User: The target is a bacterial DUF6922 domain-containing protein.

Target sequence: MAILVKKIGGRKYAYLAYRHGKKVVHKYLGTASNPEVMQKMQEMAKEKEIPDKFSTLFWDTAPSRIDLKKNSRYVIERVLEIGGLNAVQWIQRIYPTRLIIEVCESSRKVSERSKNFWRIWLGY

Starting minibinder sequence: GEVKFLSDEAKEILFNIFMAEERELERRGVDYLSDKEKERIVEILYKKARRELRKRGVRLSDEKLYRVVYYLVFFQLDAFFRRLRRARQ

In silico complex, binder last:
């Protein structure tokens, strides 16, 4: 799901782009000058960033270098091994729980102690 | 998918209780607990969670509840303390 901005006649128009089956659908959100549209765009941009309170989980990499889409396995591994309940809650908002479970079980960077807890907490 | 061990309501109750405990320990500057101290916290949190589950009519056996609280205190709380110590460096 992504926001698209089209500039037509000096005005910017925002659309929400998402997949519905094999098609990409564009839902009009309004003009980019609309405060409600601007707020939604800012909220979606923040969802693609690592919240400040979780930045310490990624001490070995500058937060700006972490792409939540491209580096999903790395993010999930770190959260599962040293994050807390709130960090897992965060990544469940951006990744399907099935992906989190797959990483939990397949990663050698997630200790057996952590796997045991997450099996109970996530219910698998 | 479906929760095989914990319902969403049970997780909400446990989440709120455990996060409140983390905040209180952080406020007091605590970043280490002995096993005996952790056992005491397990009993306190277990009783709080059991009371809240019963109040809301959420079903979970006493054994399963104790086991989840034990893991929260003995494994997840240690991870929390490690995060606190790293943040101070």
């Amino acid at each position: 799901m992504a926001i698209l901005v089209k500039k037509i006649g000096g005005r910017k128009y925002a659309y929400l782009a998402y997949r519905h089956g094999k098609k990409v659908v564009h839902k009009y959100l309004g003009t980019a000058s609309n405060p409600e549209v601007m707020q939604k765009m800012q909220e979606m941009a923040k969802e693609k960033e690592i919240p400040d309170k979780f930045s310490t989980l990624f001490w070995d990499t500058a937060p700006s270098r972490i792409d939540l889409k491209k580096n999903s396995r790395y993010v999930i591994e770190r959260v599962l091994e040293i994050g807390g309940l709130n960090a897992v809650q965060w990544i469940q908002r951006i990744y399907p729980t099935r992906l989190i479970i797959e990483v939990c079980e397949s990663s050698r960077k997630v200790s057996e102690r952590s796997k045991n807890f997450w099996r109970i907490w996530l219910g698998y | 998918g479906e929760v095989k061990f914990l319902s969403d309501e049970a997780k909400e109750i446990l989440f709120n209780i455990f996060m409140a405990e983390e905040r209180e320990l952080e406020r007091r500057g605590v970043d280490y607990l002995s096993d005996k101290e952790k056992e005491r916290i397990v009993e306190i949190l277990y009783k709080k969670a059991r009371r809240e589950l019963r109040k809301r009519g959420v079903r979970l056996s006493d054994e399963k509840l104790y086991r989840v609280v034990y893991y929260l205190v003995f494994f997840q709380l240690d991870a929390f303390f490690r995060r606190l110590r790293r943040a101070r460096q």

Reply: Every structure and effect described here is a computer prediction of the interface, not a measurement.

User: Is binding impaired by Leu6→Arg in the binder?

Reply: Yes, it is predicted to be impaired. Leu6 sits in a loop and rests against the target's Trp121, whereas arginine finds no steady partner. Binder Arg86 also loses contact with target Trp59. A charged side chain is probably a poor substitute for leucine beside an aromatic ring. The starting design remains the template, the best design so far and the basis for the next candidate.

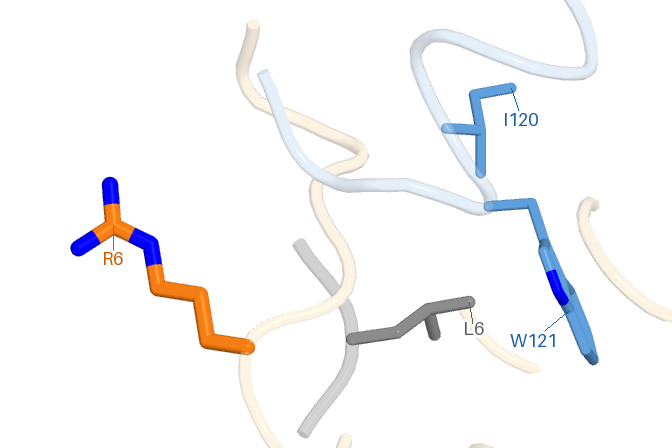
Leu6→Arg is shown with the old side chain in gray, the new one in orange, and target Ile120 and Trp121 in blue. Only one of the repeated predictions is pictured each time, with dashes for its possible hydrogen bonds; only those that persist from model to model count as bonds in the text.

User: Would Arg86→Ile disrupt binding to the target?

Reply: No, it greatly enhances predicted binding. Both side chains lie against the target's Trp59 from helix 3, and binder Arg82 now meets target Ile82 as well. The compact, nonpolar isoleucine probably suits the tryptophan better than a long, charged arginine does. This candidate becomes the template.

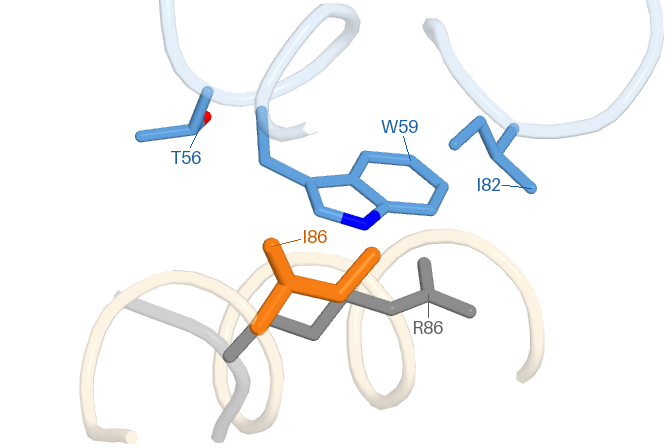
Arg86→Ile is shown with target Thr56, Trp59 and Ile82.

User: What does Phe75→Ser do to the strength of the complex?

Reply: It strengthens it in the prediction. Phe75, in helix 3, touches the target's Arg113, Ser114 and Phe117, while serine keeps only Arg113. Binder Val68 gains contact with target Ile120, although binder Lys38 comes near the similarly charged Arg113. The contacts alone do not explain the gain, but removing a bulky ring may let the helix settle more comfortably. Ser75 is carried forward.

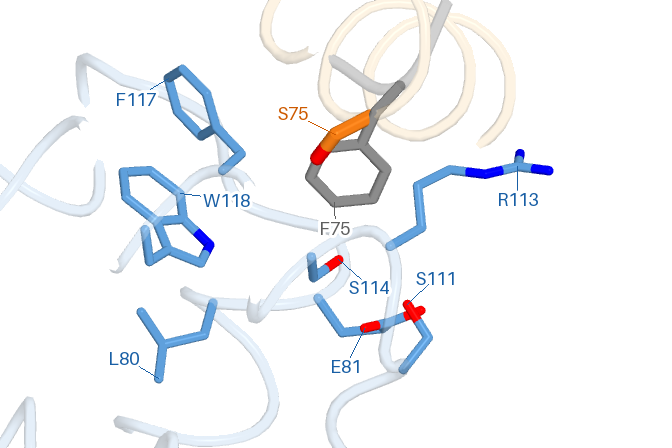
Phe75→Ser is shown among target residues including Arg113, Ser114 and Phe117.

User: Does the Phe15→Met variant bind the target more tightly than the template does?

Reply: No, it is expected to bind about as tightly. From helix 1, methionine covers the same target residues as phenylalanine, Leu85, Asn86 and Gln89, and also reaches Trp121. Binder Met19 picks up target Asn86. The flexible chain seems an adequate substitute for the ring, but the added contacts bring no clear benefit, so Phe15 stays.

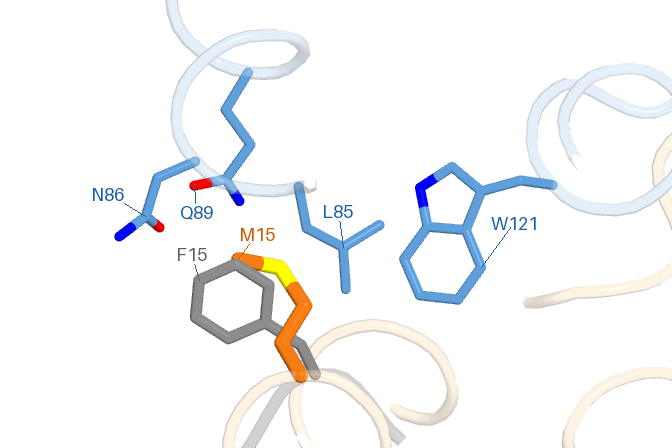
Phe15→Met is shown with target Leu85, Asn86, Gln89 and Trp121.

User: Is the Arg83→Phe variant a stronger binder?

Reply: No, it is predicted to be a far weaker one. Arg83, in helix 3, lies against the target's Leu57, Ile82 and Gly83 and hydrogen-bonds to the backbone of the last two. Phenylalanine cannot make those bonds and touches only target Thr56 and Leu57.

Elsewhere, binder Phe5 moves from target Ile120 to Gly123, binder Val68 reaches target Trp121, and binder Arg82 forms a salt bridge with target Glu81. The lost hydrogen bonds probably outweigh these gains, and the template keeps Arg83.

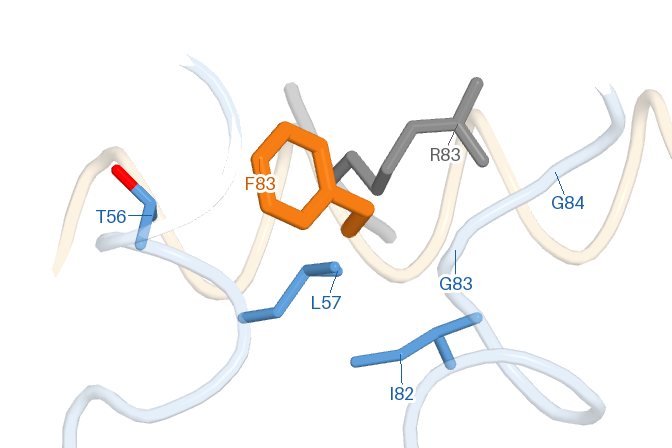
Arg83→Phe is shown with target Thr56, Leu57, Ile82, Gly83 and Gly84.

User: How would binding shift if the binder took on Lys4→Phe/Arg83→Leu?

Reply: It is predicted to weaken. Loop residue Lys4 has no steady partner, and phenylalanine there reaches target Ile120 while binder Phe5 loses it. Leu83 touches target Thr56 and Leu57 but gives up arginine's backbone hydrogen bonds, and the salt bridge from binder Arg82 to target Glu81 appears again. The missing bonds are a plausible cause, though neither replacement is tested alone. Neither is kept.

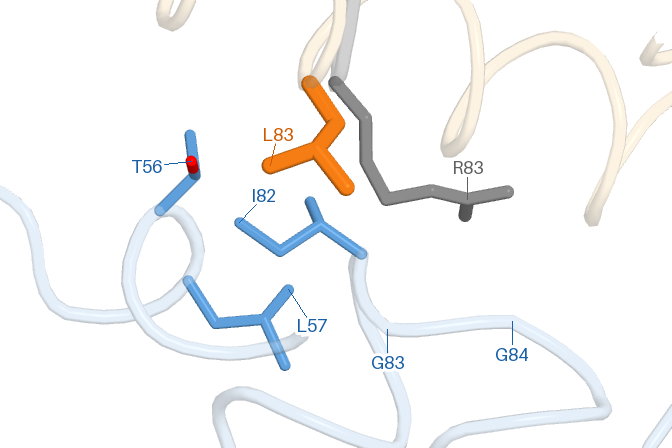
Arg83→Leu is shown with target Thr56, Leu57, Ile82, Gly83 and Gly84.

User: Is binding impaired by Phe15→Lys?

Reply: No, predicted binding is preserved. Lysine still leans on the target's Leu85, and it hydrogen-bonds to Asn86 and Gln89, which the ring simply rests against. Binder Phe5 loses target Ile120, and binder Ser75 loses target Arg113. This partly polar patch appears to accept either hydrogen bonding or nonpolar contact. The template is unchanged.

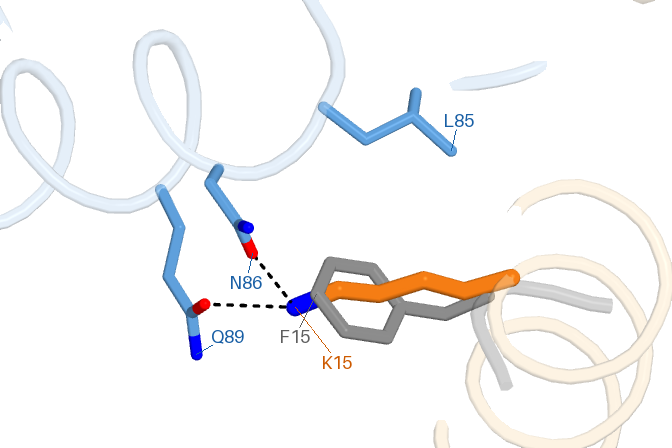
Phe15→Lys is shown with target Leu85, Asn86 and Gln89.

User: Would Arg82→Leu disrupt binding to the target?

Reply: No, binding looks undisturbed in the model. Arginine and leucine at this helix 3 position both touch the target's Ile82, which suggests that the contact uses the carbon portion of the side chain and has little need of the charge. With no clear gain, Arg82 stays.

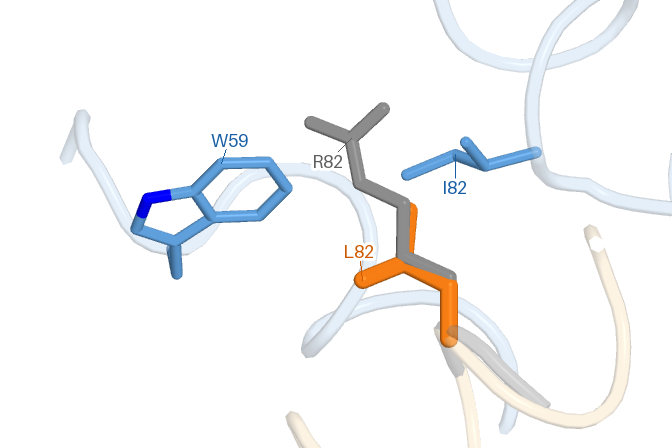
Arg82→Leu is shown with target Trp59 and Ile82.

User: What does Ser75→Trp/Gln76→Phe do to the strength of the complex?

Reply: It sharply weakens the modelled complex. In helix 3, Trp75 keeps serine's contact with target Arg113 and adds a hydrogen bond to Ser114, while Phe76 meets target Phe117 and Trp118 as glutamine does. However, binder Val68 loses target Ile120 and binder Tyr71 loses target Asn116. Binder Lys38 also moves away from the like charge of Arg113.

Two large neighbouring rings may push the helix out of place, but the blame cannot be assigned to either one. Both replacements are dropped.

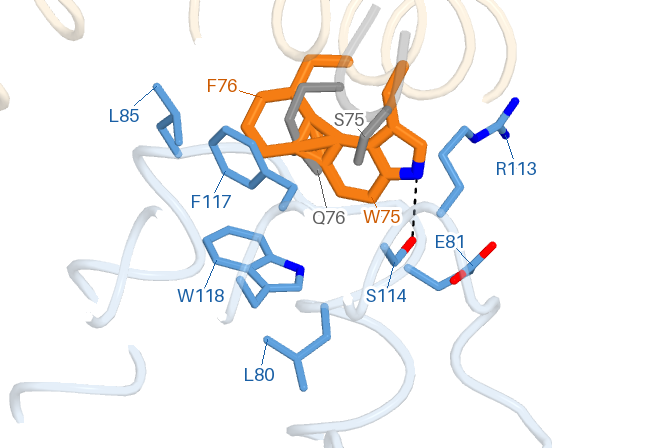
Ser75→Trp/Gln76→Phe is shown among target residues including Arg113, Ser114, Phe117 and Trp118.

User: Does the Arg67→Trp variant bind more tightly than the template does?

Reply: No, its computed binding is about the same. Arg67, in helix 3, only grazes the target's Ile120, and tryptophan makes no lasting contact. A large nonpolar ring presumably adds little when it has no surface to cover. The template keeps Arg67.

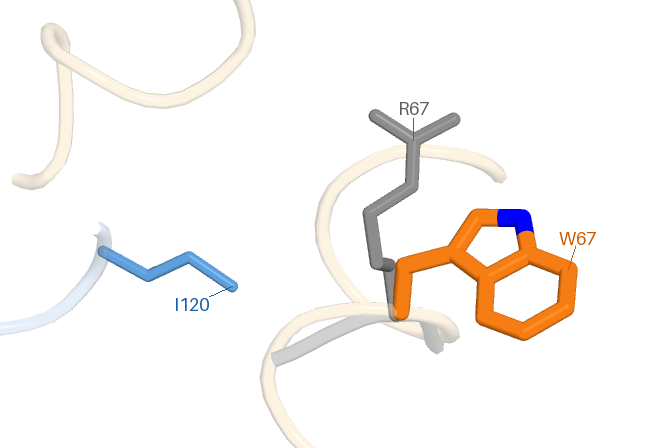
Arg67→Trp is shown with target Ile120.

User: Is the Leu14→Val/Gln76→Ala variant a stronger binder?

Reply: No, it is predicted to be much weaker. In the template, Leu14 in helix 1 rests on the target's Trp121, and Gln76 lies against the target's Phe117 and Trp118. The candidate cannot be placed reliably on the target, so its contacts are unknown. Shortening both side chains could leave gaps beside these aromatic residues, though either replacement might dominate. Neither is carried forward.

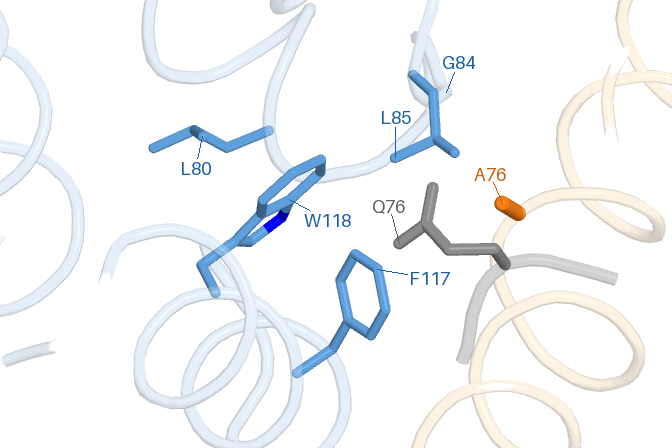
Gln76→Ala is shown among target residues including Leu85, Phe117 and Trp118.

User: How would binding shift if the binder took on Lys64→Ile/Leu72→Phe?

Reply: It is expected to strengthen. Both positions are in helix 3. Lys64 has no steady partner, and isoleucine just brushes target Ile120. Leu72 touches target Leu85 and Phe117, while phenylalanine keeps only Phe117. Meanwhile, binder Phe18 gains contacts with target Leu85, Phe117 and Trp121. Binder Phe5 and Tyr71 lose target Ile120, and binder Lys38 leaves the like-charged target Arg113.

A better-fitting aromatic cluster may explain the gain, but the credit belongs to the pair. This candidate becomes the template.

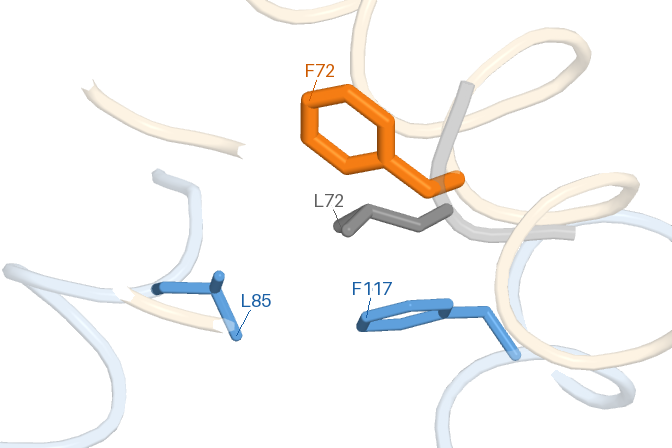
Leu72→Phe is shown with target Leu85 and Phe117.

User: Is binding impaired by Arg83→Ser?

Reply: Yes, the prediction has it impaired. Serine only skims the target's Ile82, giving up arginine's contacts with Leu57 and Gly83 and its backbone hydrogen bonds. Binder Phe18 also loses target Phe117. Being polar is apparently not enough here, and the position probably needs arginine's reach as well as its hydrogen bond donors. Arg83 stays.

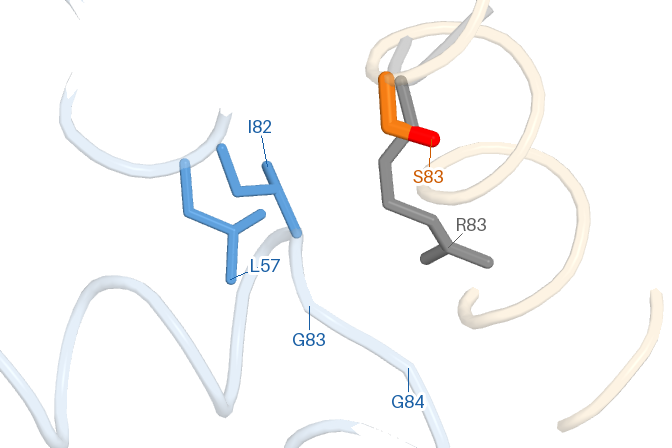
Arg83→Ser is shown with target Leu57, Ile82, Gly83 and Gly84.

User: Would Arg82→Lys disrupt binding to the target?

Reply: No, modelled binding looks undisturbed. Lysine retains both the positive charge and a long carbon chain, and it lies against the target's Ile82 as arginine does. That similarity probably explains the even result, and the template stays as it is.

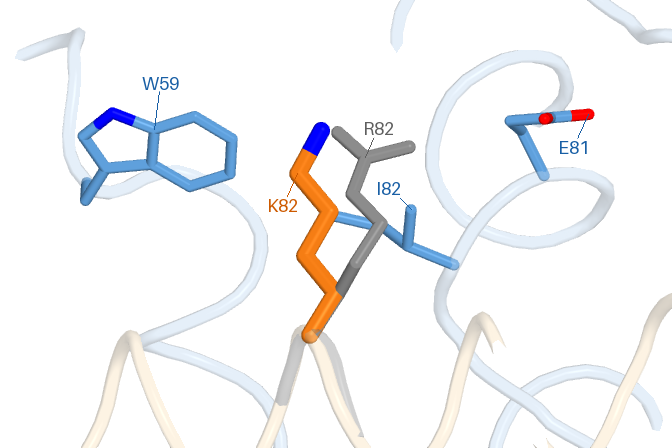
Arg82→Lys is shown with target Trp59, Glu81 and Ile82.

User: What does Val68→Leu/Ile86→Gln do to the strength of the complex?

Reply: Nothing notable is predicted. In helix 3, Leu68 keeps valine's contacts with target Phe117 and Ile120 and extends to Trp121. Gln86 stays on target Trp59 but lacks isoleucine's contact with Thr56. A gain at one site might offset a loss at the other, or both replacements might be neutral. The template retains Val68 and Ile86.

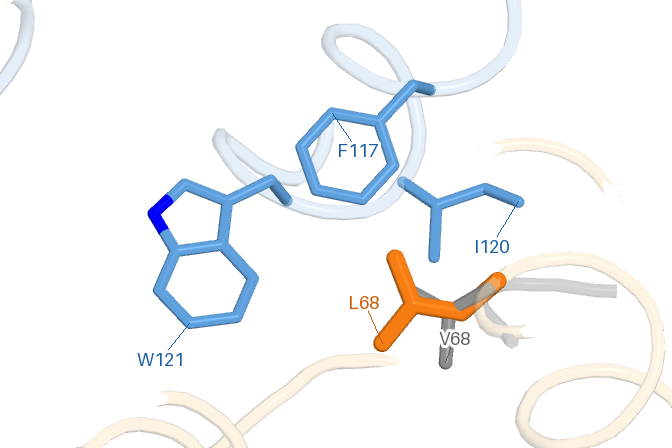
Val68→Leu is shown with target Phe117, Ile120 and Trp121.

User: Does the Lys11→Arg variant bind more tightly than the template does?

Reply: No, it is predicted to bind about as tightly. From helix 1, both side chains lie along the target's Trp121 and hydrogen-bond to its backbone, so either long, basic residue seems able to fill the role. Binder Phe15 gains a contact with that tryptophan, without clear benefit. Lys11 stays.

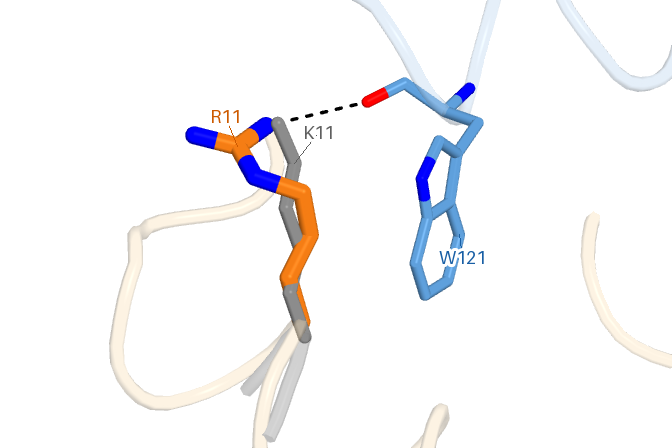
Lys11→Arg is shown with target Trp121.

User: Which design comes out best overall?

Reply: It is the one carrying Lys64→Ile/Leu72→Phe/Phe75→Ser/Arg86→Ile. It is predicted to bind far better than the starting design, and its interface is modelled with confidence.

Final sequence: GEVKFLSDEAKEILFNIFMAEERELERRGVDYLSDKEKERIVEILYKKARRELRKRGVRLSDEILYRVVYYFVFSQLDAFFRRLRIARQ

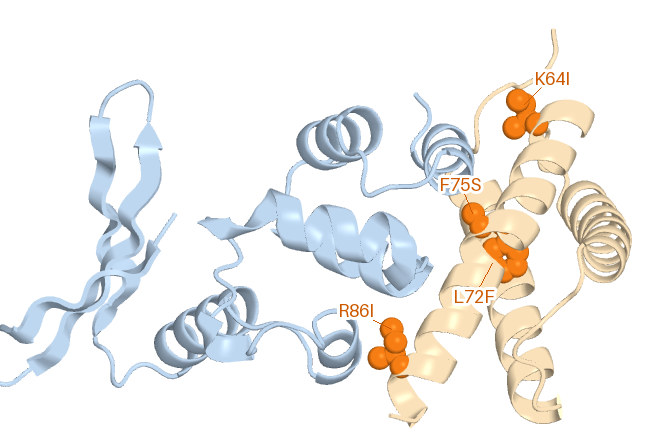
The whole final complex is shown with the target in pale blue, the binder in pale orange, and the side chains that differ from the start as orange spheres.

User: What does this target want from a binder?

Reply: The predictions favor nonpolar cover over the target's Leu85, Phe117, Ile120 and Trp121, supplied by binder Leu6, Leu14, Phe18, Val68 and Phe72, with the benefit of Phe72 seen only alongside Ile64. Lysine or arginine at binder position 11 adds a hydrogen bond to the backbone of target Trp121.

Further along helix 3, they favor arginine at 83, reaching the backbone of target Ile82 and Gly83, and isoleucine over arginine at 86, beside target Trp59. Between these patches, they prefer a small serine at binder position 75, with Gln76 retained against target Phe117 and Trp118. Binder positions 15, 67 and 82 tolerate the replacements tried without improving.

The predictions argue against arginine at binder position 6, against trading Arg83 for a nonpolar or short side chain, against large rings at both 75 and 76, and against shortening Leu14 and Gln76 together.